Sequence edits in a minibinder directed at a cupin domain-containing protein

The target is a cupin domain-containing protein from Actinomycetes.

Target sequence, possibly a single domain: MNIEPTISTVKNPPEQFAGDVWVDPIAAPHEADQRMTAALVRFAPGARTAWHSHARGQYLRVTAGVARFGDRDGTIIEVHPGQTLYTPPGQDHWHAAAPGCFMEHIALLESADDPADTTTWKEHITDDEYEGRRP

Starting minibinder sequence: MTIEEKRAEVIRMLAEKKAKIKRNYADGKISKEAYDRLIRSTNLIAAYYFFYGNADGARDLLLELDREVDSQ

Here is the predicted structure of the unmutated complex.
């Protein structure tokens, strides 16, 4: 058994995130048959992802602050520390800190068989989508 | 650079990094402990890239790792 090496925290790219988001990689596959990956993700108040989906789904364990998650149906779910959100394979969704709050979660997912297919990033969410407002 | 060109660069850098680490271990230039750490670090960077698609972030991490490899 080994302590996993520590690599530097990465600040979000503007292509996939609005506002300030930081990522600490936690776990990666090391054996041929492993698929598990994990990261710790921190969102400043008002920060959010673009729309995206994962080929093999994702579990999102909120560890601090107040999370907001949305889907294409306009559903917004507020998630609190100790709760876990599941997104099925192929479901477009976004993550955010709730208004006026920071947020931290662990992301757990499997890499796809072709690792390049693991995550599909799409357009940024609008302020109306983030707030749950209808145009 | 386009998203596709950045992706190709990162994939190439990941493969080159693993190959260099394996050669250095085979040549007796690094310990087994250093080999294991560097391979696992490269796997973490790969998972980060495929999870988030951040080519610039992955490239910066790989360049950071080069400095550690060169200091062995």
């Amino acid at each position: 058994m080994n302590i996993e090496p520590t690599i530097s925290t990465v600040k979000n790219p503007p292509e996939q995130f609005a506002g300030d988001v930081w990522v600490d990689p936690i776990a990666a596959p090391h054996e041929a048959d492993q698929r598990m990956t994990a990261a710790l993700v921190r969102f400043a108040p008002g920060a959010r992802t673009a729309w995206h989906s994962h080929a093999r789904g994702q579990y999102l364990r909120v560890t601090a602050g107040v999370a907001r998650f949305g889907d294409r149906d306009g559903t917004i779910i507020e998630v609190h520390p100790g709760q876990t959100l599941y997104t099925p394979p192929g479901q477009d969704h976004w993550h955010a800190a709730a208004p006026g709050c920071f947020m931290e979660h662990i992301a757990l997912l499997e890499s796809a068989d072709d690792p390049a297919d693991t995550t599909t990033w799409k357009e940024h969410i609008t302020d109306d989508e983030y707030e749950g407002r209808r145009p | 650079m386009t998203i596709e060109e950045k992706r190709a660069e990162v994939i190439r850098m990941l493969a080159e990094k693993k190959a260099k680490i394996k050669r250095n271990y085979a040549d007796g230039k690094i310990s087994k402990e250093a080999y294991d750490r560097l391979i696992r670090s490269t796997n973490l960077i790969a998972a980060y890239y495929f999870f988030y698609g951040n080519a610039d972030g992955a490239r910066d991490l790989l360049l950071e790792l080069d400095r550690e490899v060169d200091s062995q």

The structures and binding effects described here, however plausible, are computed predictions and have not been measured.

The first variant combines N43R, I45V, A47L and Y48L in the binder's second helix and is predicted to destabilize the complex. Arg43 still rests against target His30 but lacks the hydrogen bond that Asn43 makes to it. Leu47 keeps the alanine's contact with target Ala28 and loses Thr37. Val45 settles against target Ile7, and Leu48 adds target Pro25 to the tyrosine's partners, Val10 and Val23. The added packing evidently does not compensate, although no single edit can be blamed. The starting design remains the parent sequence, the best so far and the basis for further edits.

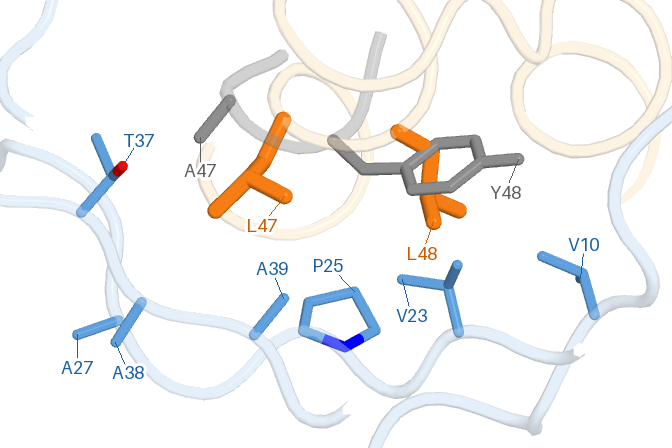
Binder edits Y48L and A47L near target Val10, Val23, Pro25 and Thr37, with old side chains in gray, new ones in orange and target residues in blue. In every panel, a dashed line is a polar contact in that particular model; a bond that most other predictions lack is treated as absent in the text.

Carrying R37Y, the modelled complex appears far less stable than with the parent sequence. Arg37, in the second helix, only grazes target Pro5, yet the tyrosine variant cannot be placed reliably on the target. So slight a contact does not explain so large a loss, and the edit is dropped.

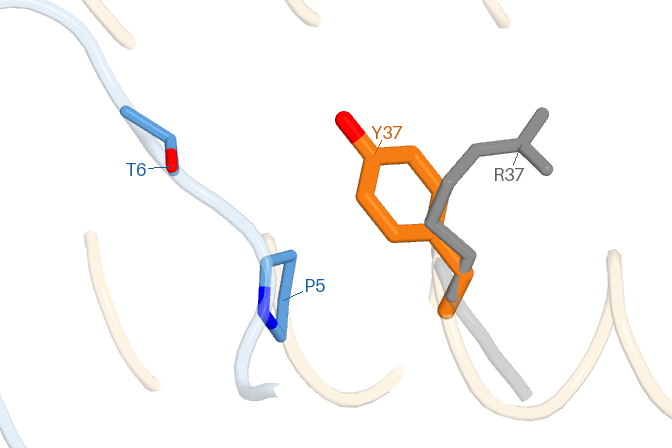
R37Y overlaid on the earlier design's pose, beside target Pro5 and Thr6.

The F50Y variant is predicted to engage the target about as strongly as the parent sequence does. Either ring at this second-helix position lies against target Pro115 and Ala116, which suggests that the ring supplies the contact and the hydroxyl is merely tolerated. Phe50 stays.

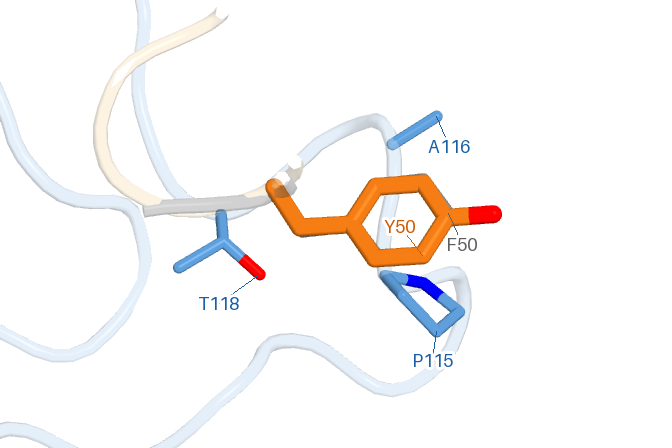
F50Y beside target Pro115, Ala116 and Thr118.

With A46K, predicted affinity improves over the parent sequence. Ala46, in the second helix, has no persistent partner on the target, whereas the longer lysine just reaches target Pro115. It may extend the edge of the interface, although so light a touch is at most a partial explanation. A46K is carried forward.

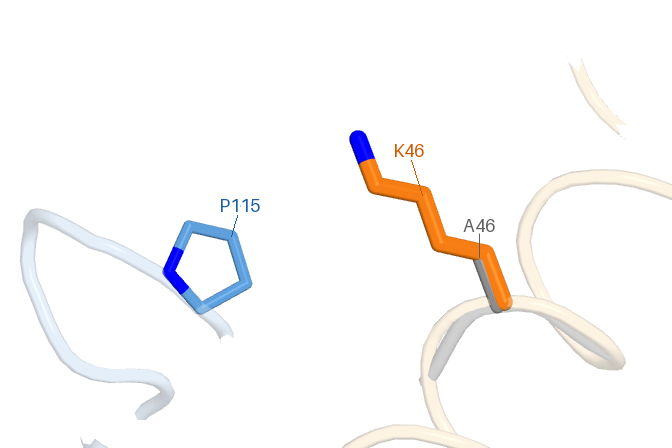
A46K beside target Pro115.

Y48R is predicted to destabilize the complex severely. In the parent sequence, Tyr48 lies across target Val10, Val23 and Pro25 and forms a hydrogen bond with Asn12. With arginine, no dependable binding arrangement emerges. A flexible, charged side chain is probably a poor substitute for a ring on this largely nonpolar patch, and Tyr48 is kept.

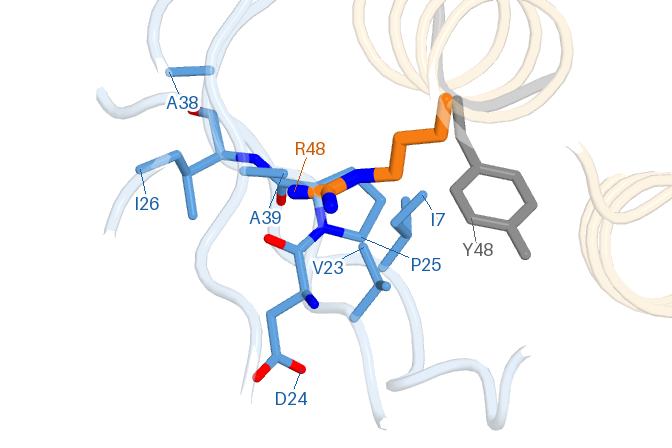
Y48R overlaid on the earlier design's pose, near target Ile7, Val23, Asp24 and Pro25.

Carrying L44Y, A47G, F50K and L61N, the modelled complex appears much less stable than with the parent sequence, and its geometry is uncertain. All four original residues make nonpolar contacts: Leu44 with target Pro5, Ile7 and Pro25 through Ala28; Ala47 with target Ala28 and Thr37; Phe50 with target Pro115 and Ala116; and Leu61, in the third helix, with target Ile7, Ser8 and Val10. Added polarity, crowding or a helix loosened by glycine could each contribute. None of the edits is kept.

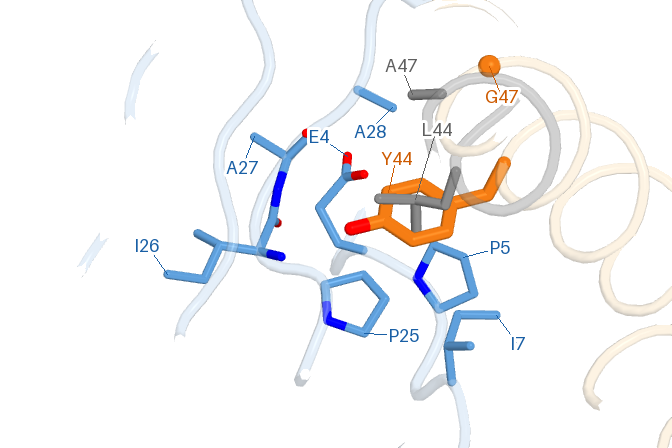
L44Y and A47G near target Pro5, Ile7, Pro25 and Ala28.

The Y48W variant is expected to engage the target far less strongly than the parent sequence does. Tryptophan still covers target Val10, Val23 and Pro25, but the hydrogen bond to Asn12 disappears, as does the contact of binder Leu44 with target Glu4. Aromatic character alone seems insufficient, and the larger ring may disturb how the helix sits. The edit is discarded.

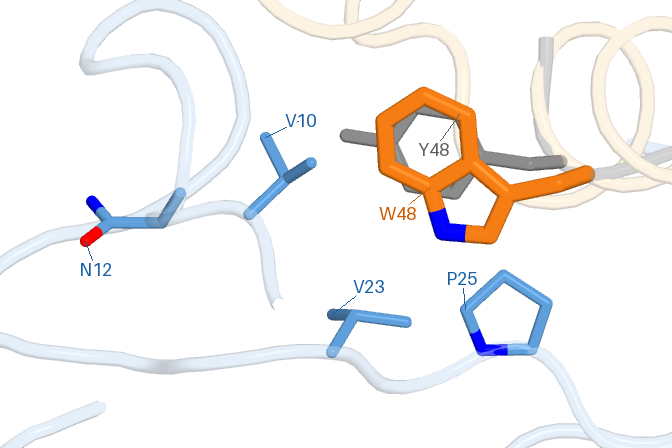
Y48W with target Val10, Asn12, Val23 and Pro25.

With R40F, predicted affinity falls steeply from that of the parent sequence. Arg40, in the second helix, forms a salt bridge with target Glu4 and lies against Pro5 and His30. Phenylalanine cannot pair with the glutamate's charge, which plausibly explains why the variant finds no well-defined position on the target. Arg40 is retained.

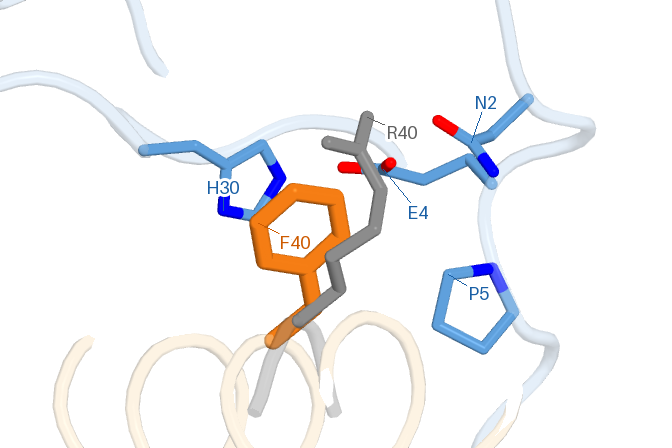
R40F overlaid on the earlier design's pose, near target Asn2, Glu4, Pro5 and His30.

A47F is computed to destabilize the complex. Whereas alanine sits against target Ala28 and Thr37, the phenyl ring reaches Val23, Pro25 and Ala39 instead. Nearby, binder Phe51 trades target His54 and Ala107 for Thr37, much as it does in the variant containing A47L. Bulk at position 47 may therefore displace neighbouring side chains, and the alanine stays.

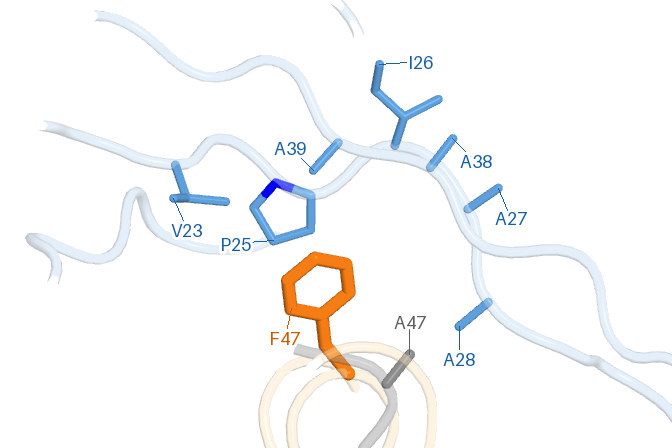
A47F near target Val23, Pro25, Ala28 and Ala39.

Carrying F51I, the modelled complex appears more stable than with the parent sequence. Phe51, near the end of the second helix, contacts target His54, Ala107 and Leu109 and has a backbone hydrogen bond to Thr119. Isoleucine fits against target Thr37 and Leu109, keeps that bond and adds a backbone hydrogen bond to Trp121. The more compact, branched side chain may let the main chain sit better against this target strand. F51I joins A46K in the parent sequence.

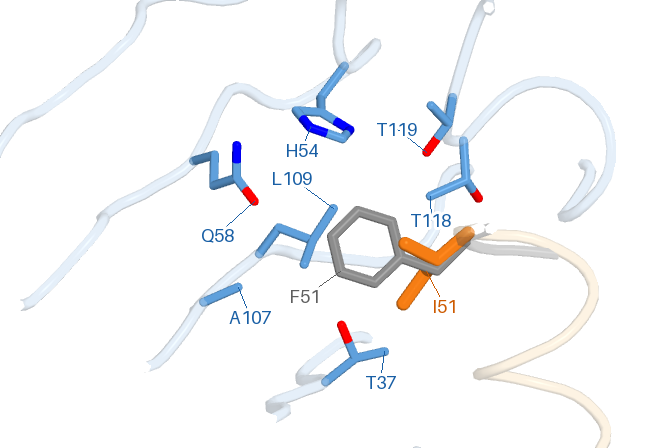
F51I among target Thr37, His54, Ala107, Leu109 and Thr119.

The variant with R23Q, N24T, K46A and I51A is predicted to engage the target less strongly than the parent sequence does. Positions 23 and 24, in the first helix, make no lasting target contact before or after. Ala46 no longer reaches target Pro115, and Ala51 retains only the backbone bond to target Thr119. Binder Asn43 also loses its hold on target His30. Shortening residues 46 and 51 is the likeliest cause, but the edits are not tested separately, and all four are dropped.

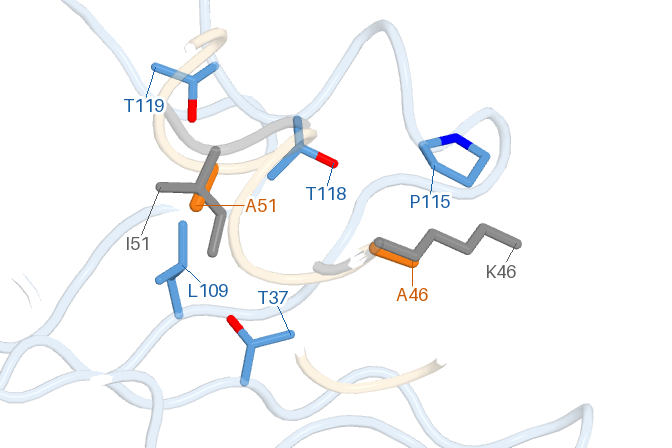
I51A and K46A near target Thr37, Leu109, Pro115 and Thr119.

With S41A, predicted affinity shows no real departure from the parent sequence. Ser41, in the second helix, brushes target Pro5 and Ile7, while alanine rests more steadily on Pro5. Either small side chain seems acceptable here, and the serine is left in place.

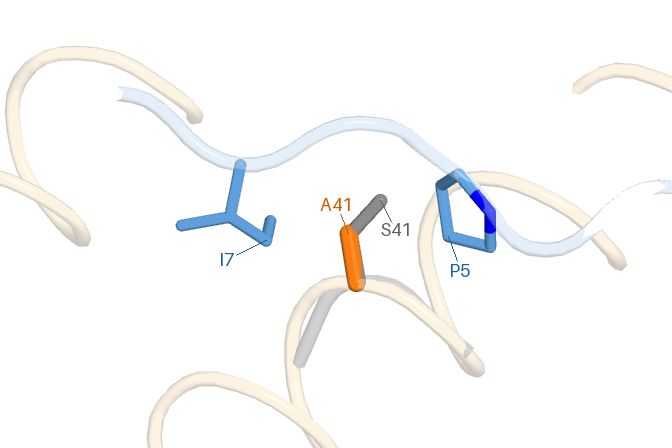
S41A beside target Pro5 and Ile7.

E33D leaves the computed stability of the complex essentially unchanged. Neither acidic residue at this second-helix position holds a contact with the target, consistent with a neutral exchange. A new contact between binder Ile45 and target Ile7 brings no evident benefit, and the edit is not adopted.

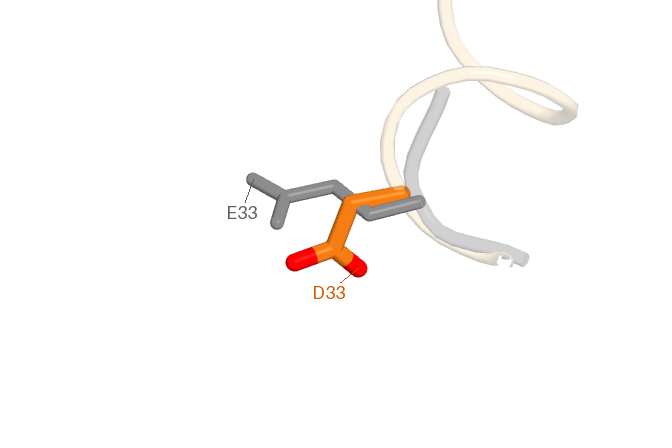
E33D, with no target residue near enough to be drawn.

Carrying Y48N, the modelled complex appears less stable than with the parent sequence. The short, polar asparagine keeps target Pro25 but gives up Val10, Val23 and the hydrogen bond to Asn12. Binder Tyr52 exchanges target Phe17 for Ala39, and binder Asn54 gains a hydrogen bond to the backbone of target Lys11. These adjustments apparently fail to make up for the missing tyrosine, so Tyr48 remains.

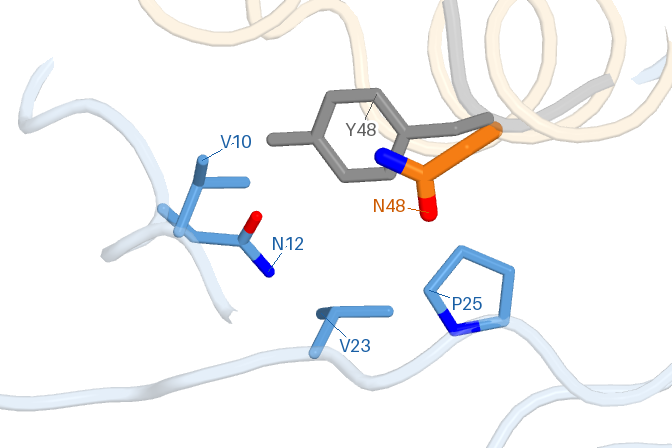
Y48N with target Val10, Asn12, Val23 and Pro25.

The variant with T42W, Y49F, F50Y and G53L is predicted to engage the target more strongly than the parent sequence does. In the loop after the second helix, Leu53 lies against target Trp121, which glycine scarcely reaches, and binder Asn54 gains a hydrogen bond to the backbone of target Lys11. Tyr50 keeps target Pro115 and Ala116, while positions 42 and 49 have no steady target partner in either form. Because F50Y alone is neutral in an earlier variant, the nonpolar contact of Leu53 is an attractive explanation, but no variant isolates it. All four edits are carried forward.

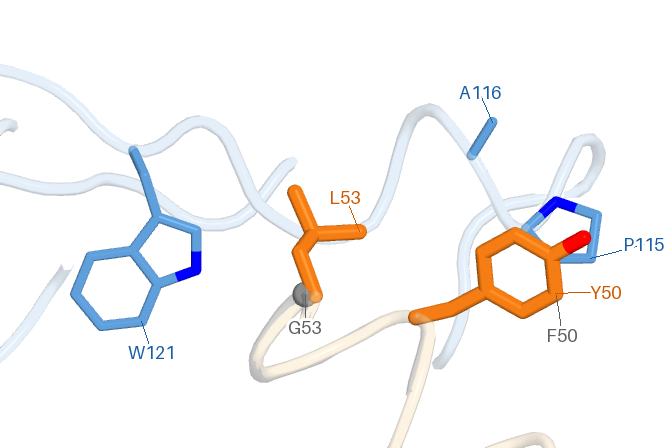
F50Y and G53L beside target Pro115, Ala116 and Trp121.

With R40K, N43D, L44E and I45T, predicted affinity declines sharply from the parent sequence, and the binder has no reliable placement. Before the edits, Arg40 pairs with target Glu4, Asn43 forms hydrogen bonds with target His30 and the Pro29 backbone, Leu44 occupies a nonpolar patch, and Ile45 skims target Ile7. Glu44 would put a charge on that patch, close to the like-charged target Glu4, although any of the edits may share responsibility. The parent sequence is unchanged.

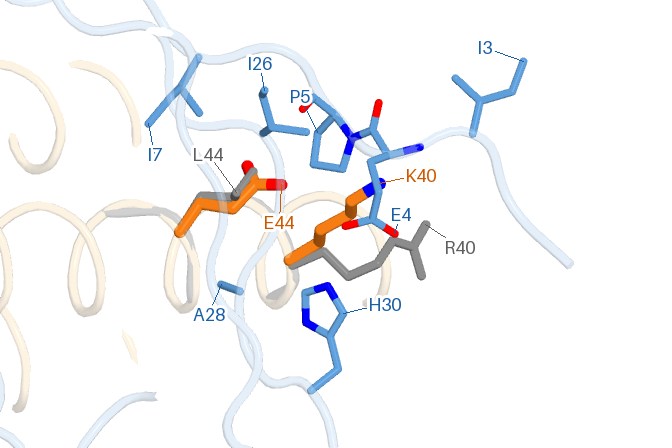
L44E and R40K overlaid on the earlier design's pose, near target Glu4, Pro5, Ile7 and His30.

The best design overall carries T42W, A46K, Y49F, F50Y, F51I and G53L. It is predicted to bind far better than the starting design, and its interface is modelled with confidence.

Final sequence: MTIEEKRAEVIRMLAEKKAKIKRNYADGKISKEAYDRLIRSWNLIKAYFYIYLNADGARDLLLELDREVDSQ

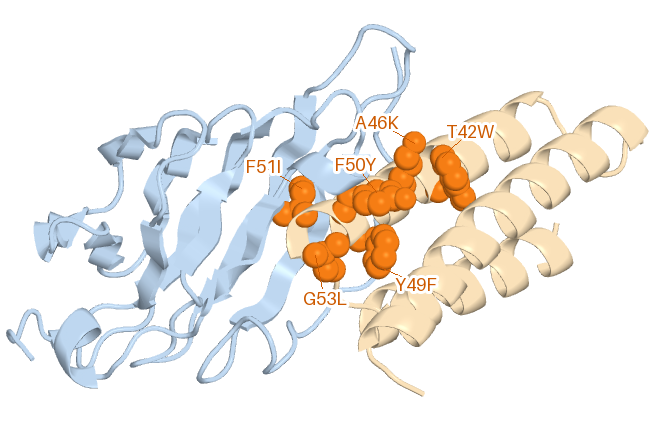
The whole final complex, with the target in pale blue, the binder in pale orange and side chains that differ from the start as orange spheres.

The predictions favor a binder whose second helix presents a mostly nonpolar face with a few well-placed polar groups. At one end, Arg40 pairs with target Glu4 and Asn43 bonds to target His30. In the middle, Leu44 covers target Pro5, Ile7 and Pro25 through Ala28, and a small alanine suits position 47. Tyr48 combines a ring for target Val10, Val23 and Pro25 with a hydrogen bond to Asn12, and every variant that replaces it fares worse. From the third helix, Leu61 adds nonpolar contact and Glu64 bonds to target Ser8.

Toward the other end of the second helix, the predictions favor lysine over alanine at position 46, accept phenylalanine or tyrosine at 50, and prefer isoleucine at 51, with its backbone bonds to target Thr119 and Trp121. Tyr52 lies against target Phe17 and Val23, and Asn54 bonds to the backbone of target Lys11. Leucine at 53, against target Trp121, is supported only as part of a group of edits. The changes to avoid appear to be removing the positive charge at 40, putting charge on the nonpolar patches beneath 44 and 48, enlarging 47 or 48, and trimming 48 or 51 until their packing is lost.